# Shaping a minibinder against a halobacterial UspA domain

The starting design is a 69-residue minibinder modelled against a UspA domain protein from Halobacteria.

Target sequence: MTDLLQRTLVPVKNSDDAIATCTALADYLDGDTKLVAILHVAEQTEGYMDHASPEALRERANELFALCGKQLDESLPVRTELRFGTDVVEEIAEAAVELDVDAIVFRPCSERRLTDLLSGDAERRLLRNAPCPVVTLSDDGGVSEVSA

Starting design: MRRRRRRRRREFREALKELAEALRAKGIKNPQIIISPSVPVKVEDLPGGIVIYIKNYESLREIVEFFRQ

Folding the sequences together gives this model.
């Protein structure tokens, strides 16, 4: 059986999330890791207001990916993925299938929410329809809480 | 310190693999696994599927054994 952290999809929203999520994940990964797919979804909006150019969005995404990369061992098989869409949940689910990941990984946001990346409704939609296990990891993974 | 933490993380990762295997053997394919020192240890059967709350390595091993029975 494939372990859950062998091929991971790691959605990231902004710089704080990129650093925190990749820091939490980094200690779980080693030479057995086959894929770490860092995903950023650039949300497209419908309307008359200005939109960031595709080039500007790519530059922002590349900055996020660089921050993630700094938290991870250079030998790890990191892939970066920028997607454009109006529905972040659909993009995460599609990427998970297309990249054949073993799990979607988030950093826990609070005890009541899986992540800040998704709204409560979007979170429920992802969890109800996820194509693979969804895992949240804290930096200490419960190891520092173990007593005898 | 970093080496000791990584060793503990590797042991945790191996136990997660055991959990995934045990869940698949029970026909549970796409669980939610929430790992945090601040959560109560439990298993919930929700409309979106099984949600497993794990506090630490000890609770993870207990849940693995529960699903292997």
């Amino acid at each position: 059986m494939t372990d859950l952290l062998q091929r991971t999809l790691v959605p990231v929203k902004n710089s704080d999330d990129a650093i925190a999520t990749c820091t939490a994940l980094a200690d779980y990964l080693d030479g057995d890791t086959k894929l770490v797919a860092i995903l950023h979804v650039a949300e497209q909006t419908e309307g008359y207001m200005d939109h960031a150019s595709p080039e500007a969005l790519r530059e922002r995404a590349n900055e996020l990916f660089a921050l993630c990369g700094k938290q991870l061992d250079e030998s790890l098989p990191v892939r970066t993925e920028l997607r454009f869409g109006t529905d972040v949940v659909e993009e995460i689910a599609e990427a998970a299938v297309e990249l054949d990941v073993d799990a979607i990984v988030f950093r826990p946001c609070s005890e009541r929410r899986l992540t800040d990346l998704l709204s409560g409704d979007a979170e429920r939609r992802l969890l109800r329809n996820a194509p693979c296990p969804v895992v949240t990891l804290s930096d200490d993974g419960g190891v520092s809480e173990v007593s005898a | 310190m970093r080496r000791r933490r990584r060793r503990r993380r590797r042991e945790f990762r191996e136990a997660l693999k055991e959990l995934a295997e045990a869940l698949r053997a029970k026909g549970i394919k796409n669980p939610q696994i929430i790992i945090s020192p601040s959560v109560p240890v439990k298993v919930e059967d929700l409309p979106g599927g099984i949600v497993i709350y794990i506090k630490n390595y000890e609770s993870l091993r207990e849940i693995v054994e529960f699903f292997r029975q």

The binder's arginine-rich first helix lies against the target's N-terminus and an acidic patch around target D27 and D30. Its first strand pairs with the target strand at V134 and T136, through backbone hydrogen bonds from binder P31, I33 and I35. All structures and outcomes here come from computational prediction, not measurement, and real binding may differ.

## The first helix and the paired strand

What happens with A to F at position 20 and I to W at position 33? Binder A20 packs against target L4, and I33 makes backbone hydrogen bonds with target V134 and T136. Predicted binding is greatly reduced, and the binder has no reliable placement. Either aromatic ring may be too bulky for its site, but the pair cannot tell us which.

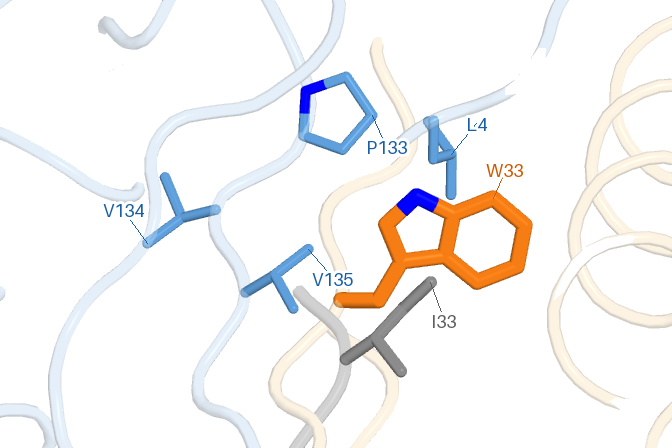
I to W at position 33 near target L4, P133, V134 and V135, with the old side chain gray, the new one orange and target residues blue. In every panel, a dashed line is a polar contact in that particular model; the discussion ignores those that don't recur across predictions.

How does the helix respond to R to H at position 5 and K to L at position 17? Binder R5 forms a salt bridge with target D27, while K17 rests against target D3. Predicted binding is sharply reduced, leaving the binder's position uncertain. Both changes remove positive charge beside an aspartate, which plausibly weakens attraction to this acidic surface.

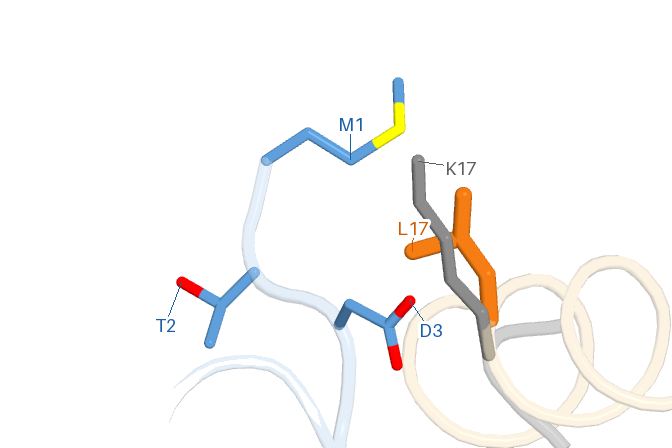
K to L at position 17, beside target M1, T2 and D3.

What does I to M at position 35 do? Binder I35 shares a backbone hydrogen bond with target T136 and packs against target G141. Predicted binding is reduced by a wide margin. M35 keeps the hydrogen bond and lies against target L137 instead, so the contacts offer little explanation. Isoleucine, which branches close to the backbone, may support the strand better than flexible methionine.

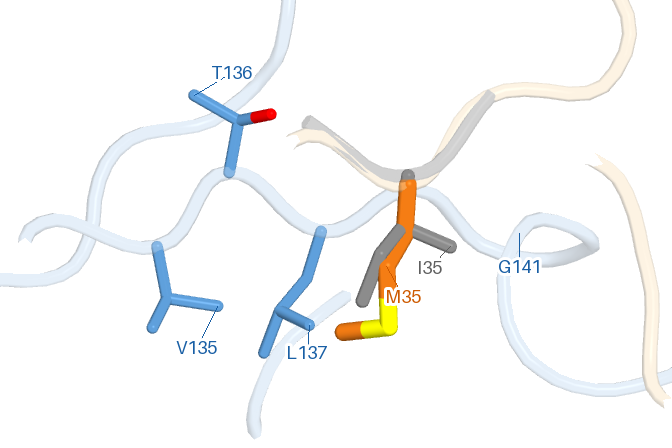
I to M at position 35, with target V135, T136, L137 and G141.

What follows from R to Y at position 24 with Q to L at position 32? Binder R24 only grazes target M1, and Q32 packs against target L127. Predicted binding is improved, and both changes are carried forward. Y24 has no consistent target contact here, but L32 settles against target V134, while binder I34 and V51 gain contacts with target L117 and L118, respectively. Leucine probably suits this hydrophobic patch better than polar glutamine, though the trial does not separate the two changes.

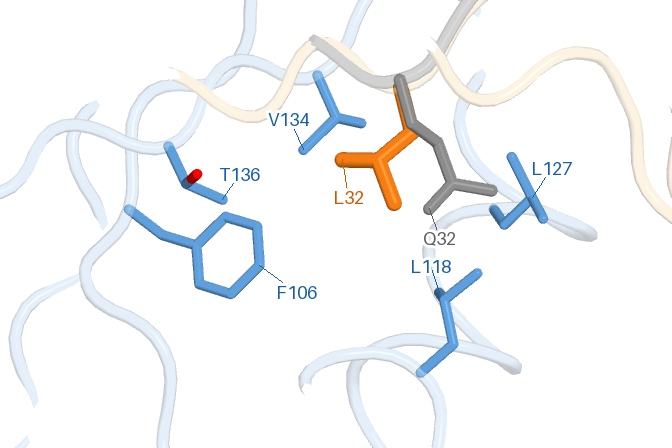
Q to L at position 32, among target F106, L118, L127, V134 and T136.

How does I to K at position 33 fare? In the best design so far, binder I33 pairs with target V134 and T136 and packs against target V135. Predicted binding is greatly reduced, and no dependable complex emerges. Lysine could make the same backbone bonds, so the likely problem is its side chain, which brings a charge to a hydrophobic site.

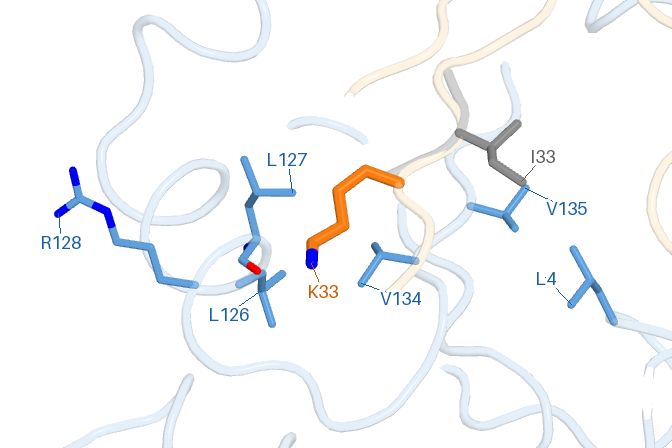
I to K at position 33, overlaid on the earlier design's pose, with target L4, L126, L127, R128, V134 and V135.

What about F to W at position 12 with I to S at position 33? Binder F12 lies against target Y28, G142 and V143, while I33 pairs with the target strand and covers its V135. Predicted binding is heavily reduced, with no trustworthy placement. Tryptophan may crowd its site, or small, polar serine may leave a hydrophobic gap. With the other variants at position 33, this suggests a need for a medium-sized nonpolar side chain.

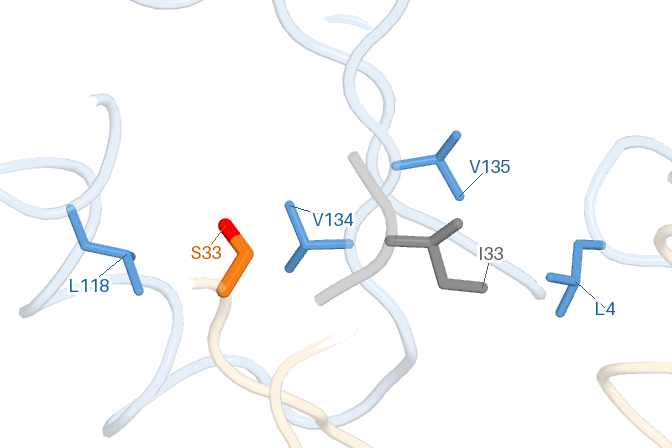
I to S at position 33, overlaid on the earlier design's pose, with target L4, L118, V134 and V135.

What is the effect of K to E at position 17? Binder K17 rests against target T2 and D3. This one change leaves predicted binding greatly reduced and the binder's placement unresolved. Glutamate probably repels target D3. The earlier trial with leucine here also fits a preference for positive charge, although it included a second change.

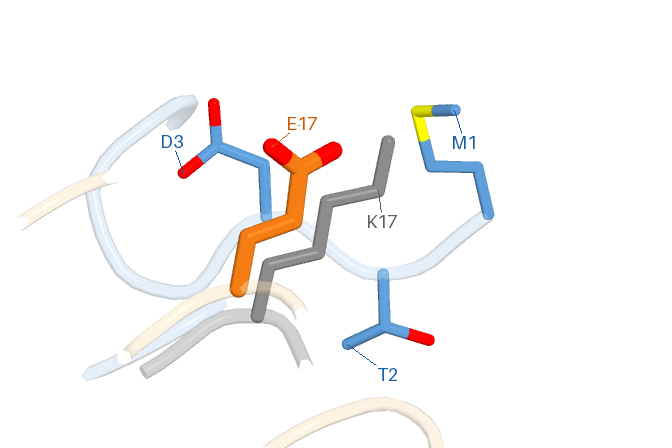
K to E at position 17, next to target M1, T2 and D3.

## The surface around target L127 and R128

What comes of G to V at position 49? Binder G49, in the third strand, makes only glancing contact with target L127. Predicted binding is improved, and V49 joins the best design so far. The valine packs against target L127, as binder L32 now does too. Binder I34 shifts from target L117 to L114, and binder N30 trades its hydrogen bond to target A130 and its contact with C132 for packing against A130. The gain likely comes from covering hydrophobic surface that glycine leaves open.

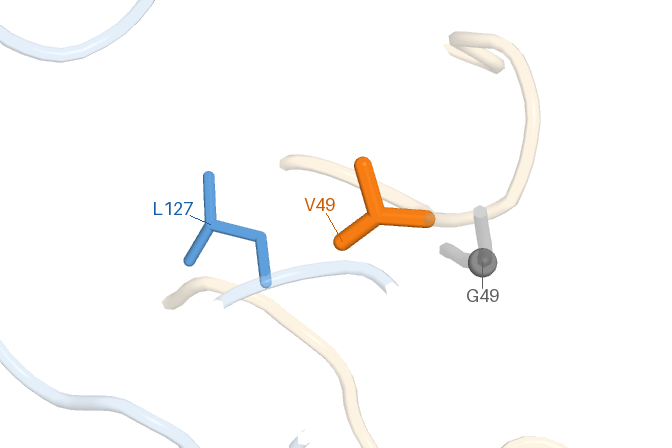
G to V at position 49, beside target L127.

Does P to D at position 47 make a difference? Binder P47 sits in a loop, just brushing target R124 and R128. Predicted binding is essentially unchanged, so proline stays. D47 forms a salt bridge with target R124, and its backbone hydrogen-bonds to target R128. Such bonds, if exposed, may gain little over the interactions with water that they replace.

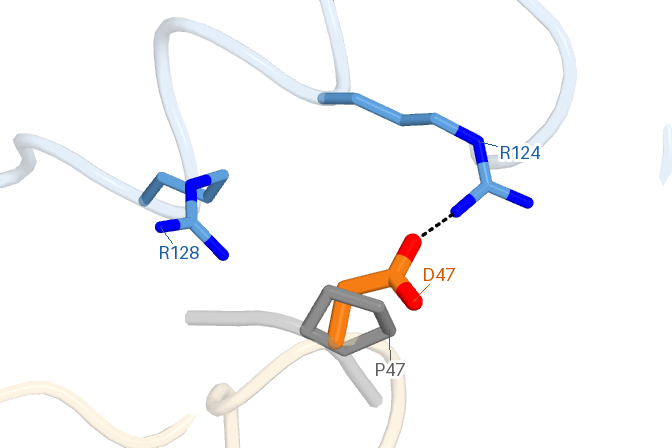
P to D at position 47, with target R124 and R128.

## The target's N-terminus and the hydrophobic patch

What happens when K to R at position 17, A to K at position 20 and K to R at position 29 come together? Binder K17 touches target D3, A20 touches target L4, and K29 skims target C132 and P133. Predicted binding is improved, and all three changes are kept.

K20 packs against target M1 and L4, hydrogen-bonds to the backbone and side chain of target T2, and forms a salt bridge with target D102. R17 touches target M1 as well as D3, while R29 remains peripheral. Elsewhere, binder L16 meets target L5 and binder R9 bonds to the backbone of target D27 and L29, though binder R10 loses its salt bridge with target D30. Lysine's nonpolar stem and charged tip seem well matched to this mixed site, but the gain belongs to the three changes together.

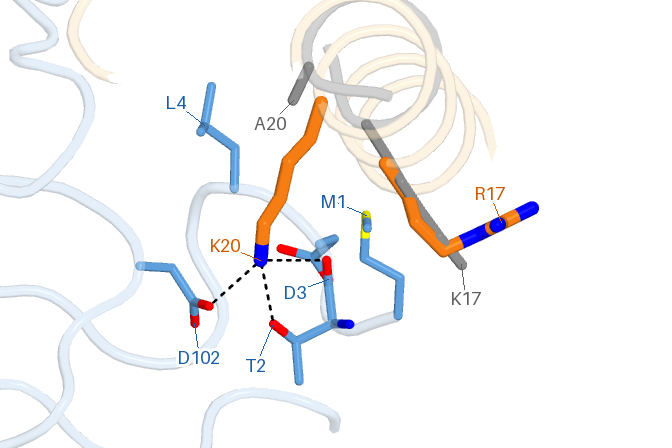
A to K at position 20 and K to R at position 17, with target M1, T2, D3, L4 and D102.

How do R to D at position 5 and K to D at position 20 play out? Binder R5 now has no lasting target contact, whereas K20 engages target M1, T2, L4 and D102. Predicted binding is severely reduced. D5 likewise makes no stable contact, and D20 retains only target L4. Losing the lysine's bonds and putting negative charge near target D102 is a likely cause, although the charge reversal at position 5 could contribute.

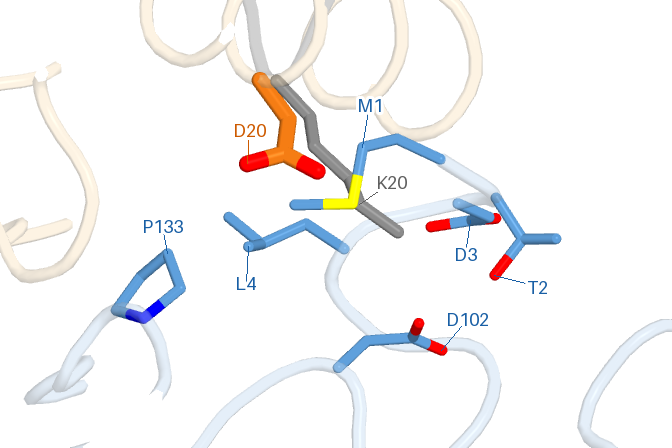
K to D at position 20, with target M1, T2, D3, L4, D102 and P133.

What results from L to V at position 32 and V to D at position 49? Binder L32 spans target L127 and V134, and V49 now touches target L127 only lightly. Predicted binding is much reduced. V32 keeps target L127 but loses V134, while D49 merely grazes target L127 and R128, without a salt bridge. A shorter side chain and a charge beside the hydrophobic patch could each be responsible.

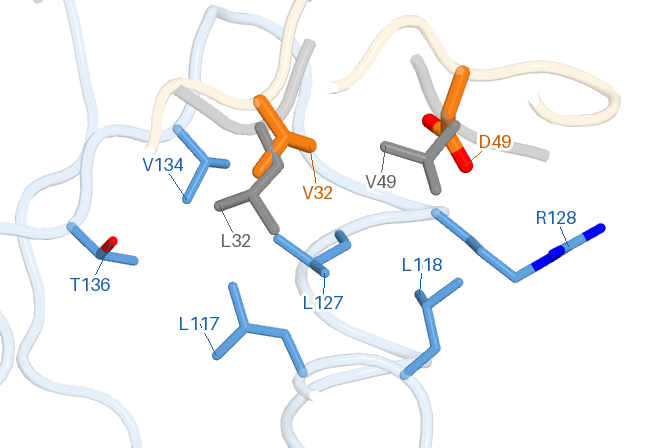
L to V at position 32 and V to D at position 49, with target L117, L118, L127, R128, V134 and T136.

## Along the helix and the end of the paired strand

What do R to M at position 8, S to D at position 36 and K to R at position 55 do together? Binder R8 and K55 have no persistent target contacts, and S36 brushes target S138. Predicted binding is about unchanged, and the changes are not kept. D36 packs against target S138, M8 skims target V143 and E145, and R55 skims target G142. These contacts may be too peripheral to matter.

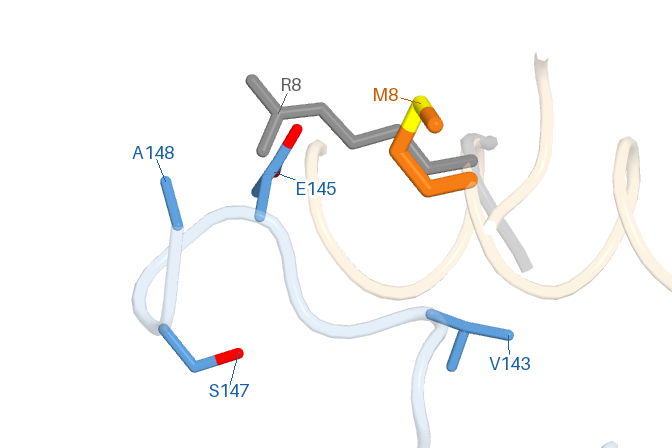
R to M at position 8, near target V143, E145, S147 and A148.

And S to D at position 36 on its own? Binder S36 has just its faint contact with target S138. Again, predicted binding is effectively unchanged, and serine remains. D36 lies closer against target S138 but adds no hydrogen bond or salt bridge, so its charge seems to find no partner.

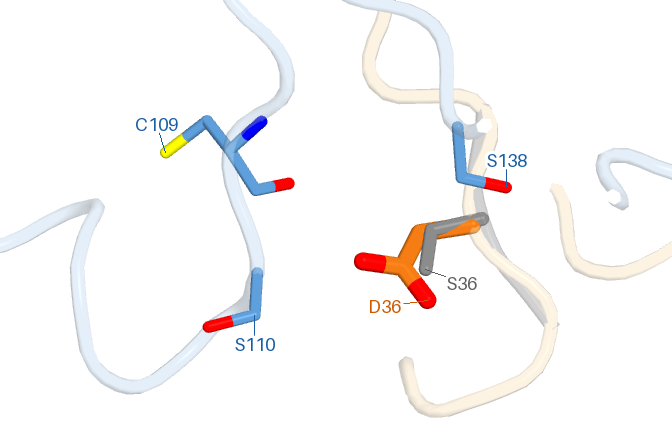
S to D at position 36, with target C109, S110 and S138.

Where does K to V at position 20 lead? Binder K20 packs against target M1 and L4 and bonds with target T2 and D102. Predicted binding is reduced. V20 keeps only target L4, and binder L16 and R17 lose their contacts with target L5 and M1, respectively. Gains elsewhere, including binder Y24 against target P133, do not compensate. This single change shows that lysine matters in the model, probably because valine has neither its reach nor its charge and is less suited to a helix.

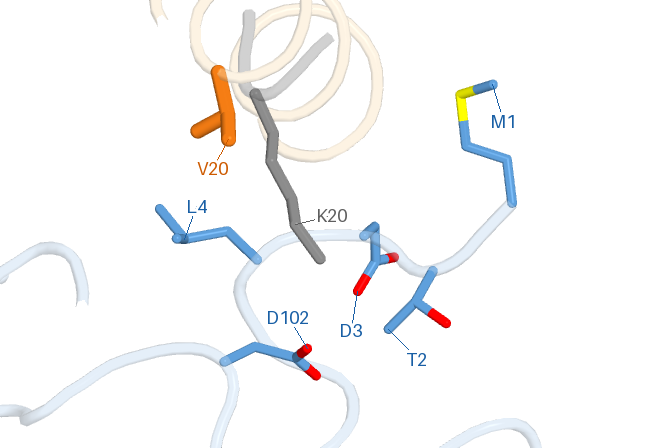
K to V at position 20, with target M1, T2, D3, L4 and D102.

What is the result of R to Q at position 8, P to A at position 31 and Y to V at position 53? Binder R8 has no regular target contact, P31 packs against target P133 and pairs with V134, and Y53 rests on target L114. Together, the changes leave predicted binding reduced. Q8 gains target V143, but A31 keeps only the backbone bond and V53 hardly reaches target L114. Binder R9 also exchanges its bonds to the target backbone and its contact with target Y28 for a salt bridge with target D27. Lost packing is a plausible cause, though no one change can be blamed.

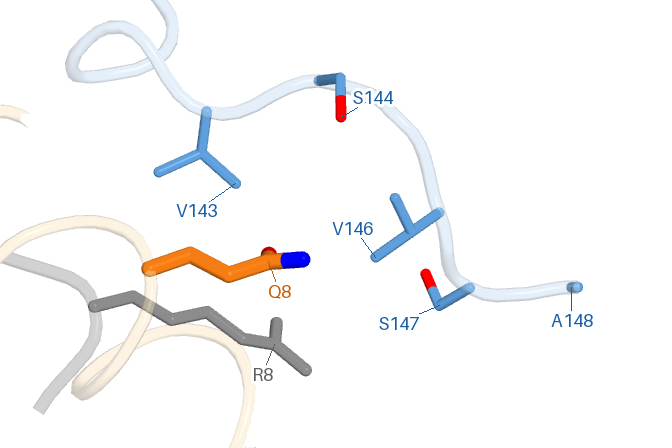
R to Q at position 8, with target V143, S144, V146, S147 and A148.

Does E to R at position 14 have an effect? Binder E14 makes no sustained contact with the target. Predicted binding stays roughly unchanged, so glutamate is retained. R14 finds no partner either, suggesting that extra positive charge does little away from the target's acidic residues.

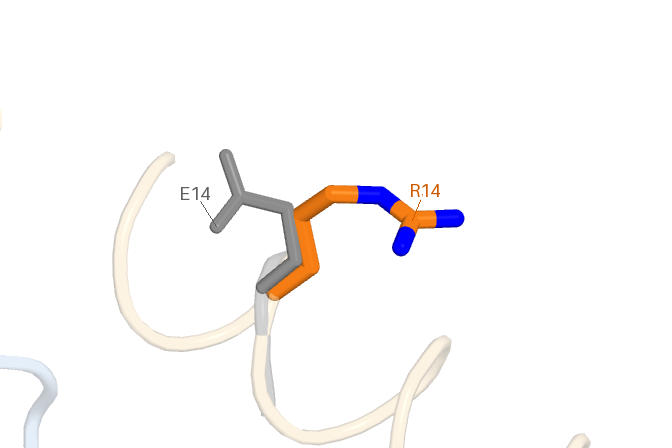
E to R at position 14, with no target residue close enough to be drawn.

What about S to N at position 38? Binder S38, in the loop after the paired strand, lightly touches target E111. Predicted binding is practically unchanged, and the change is set aside. N38 has no consistent target contact, so this position probably contributes little with either small polar residue.

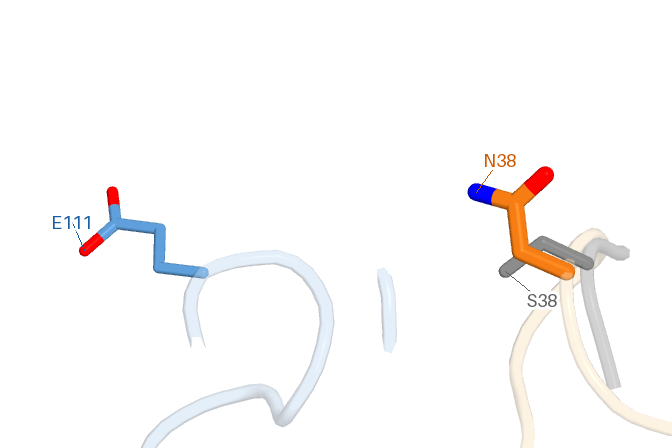
S to N at position 38, near target E111.

How do S to D at position 36 and S to N at position 38 behave as a pair? The binder's serines brush target S138 and E111, respectively. Predicted binding is more or less unchanged, and both serines stay. As in the separate trials, D36 packs against target S138 and N38 has no stable partner. New contacts from binder R5 to target E145 and binder R17 to target T2 bring no evident benefit.

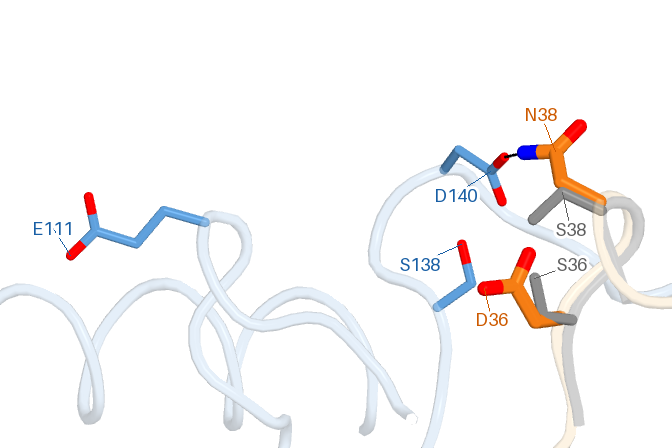
S to D at position 36 and S to N at position 38, with target E111, S138 and D140.

## The interface as a whole

The best design overall carries R17, K20, Y24, R29, L32 and V49. Its predicted binding is greatly improved over the start, and its interface is modelled with confidence.

Final design: MRRRRRRRRREFREALRELKEALYAKGIRNPLIIISPSVPVKVEDLPGVIVIYIKNYESLREIVEFFRQ

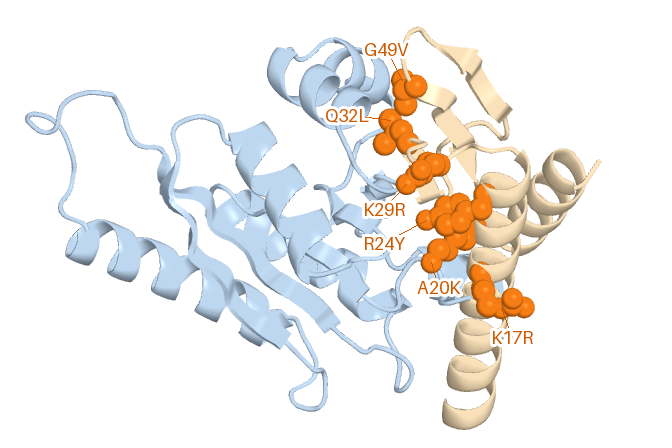
The whole final complex, with the target pale blue, the binder pale orange and side chains that differ from the start as orange spheres.

On the binder's helix, the predictions favor long, positively charged side chains facing the target's acidic residues: K20 reaching target T2 and D102, K or R at position 17 beside target D3, and R13 bridging target D3 and D30. Binder R9 bonds to the target backbone, while F12 and L16 supply nonpolar packing against target Y28 and V143, and L4 and L5, respectively.

Along the strand, the predictions favor backbone pairing with target V134, T136 and S138, with isoleucine kept at binder positions 33 and 35. They also favor hydrophobic cover nearby: binder L32 and V49 toward target L127, binder I34 and Y53 on target L114, and binder P31 on target P133. The evidence for positions 31, 32 and 53 comes only from combined changes.

The predictions disfavor glutamate at binder position 17, short side chains in place of K20, lysine at 33 and methionine at 35. Combined trials also caution against tryptophan or serine at 33 and aspartate at 49. The changes tried at positions 14, 36, 38 and 47 offer little predicted gain, even when they add a salt bridge.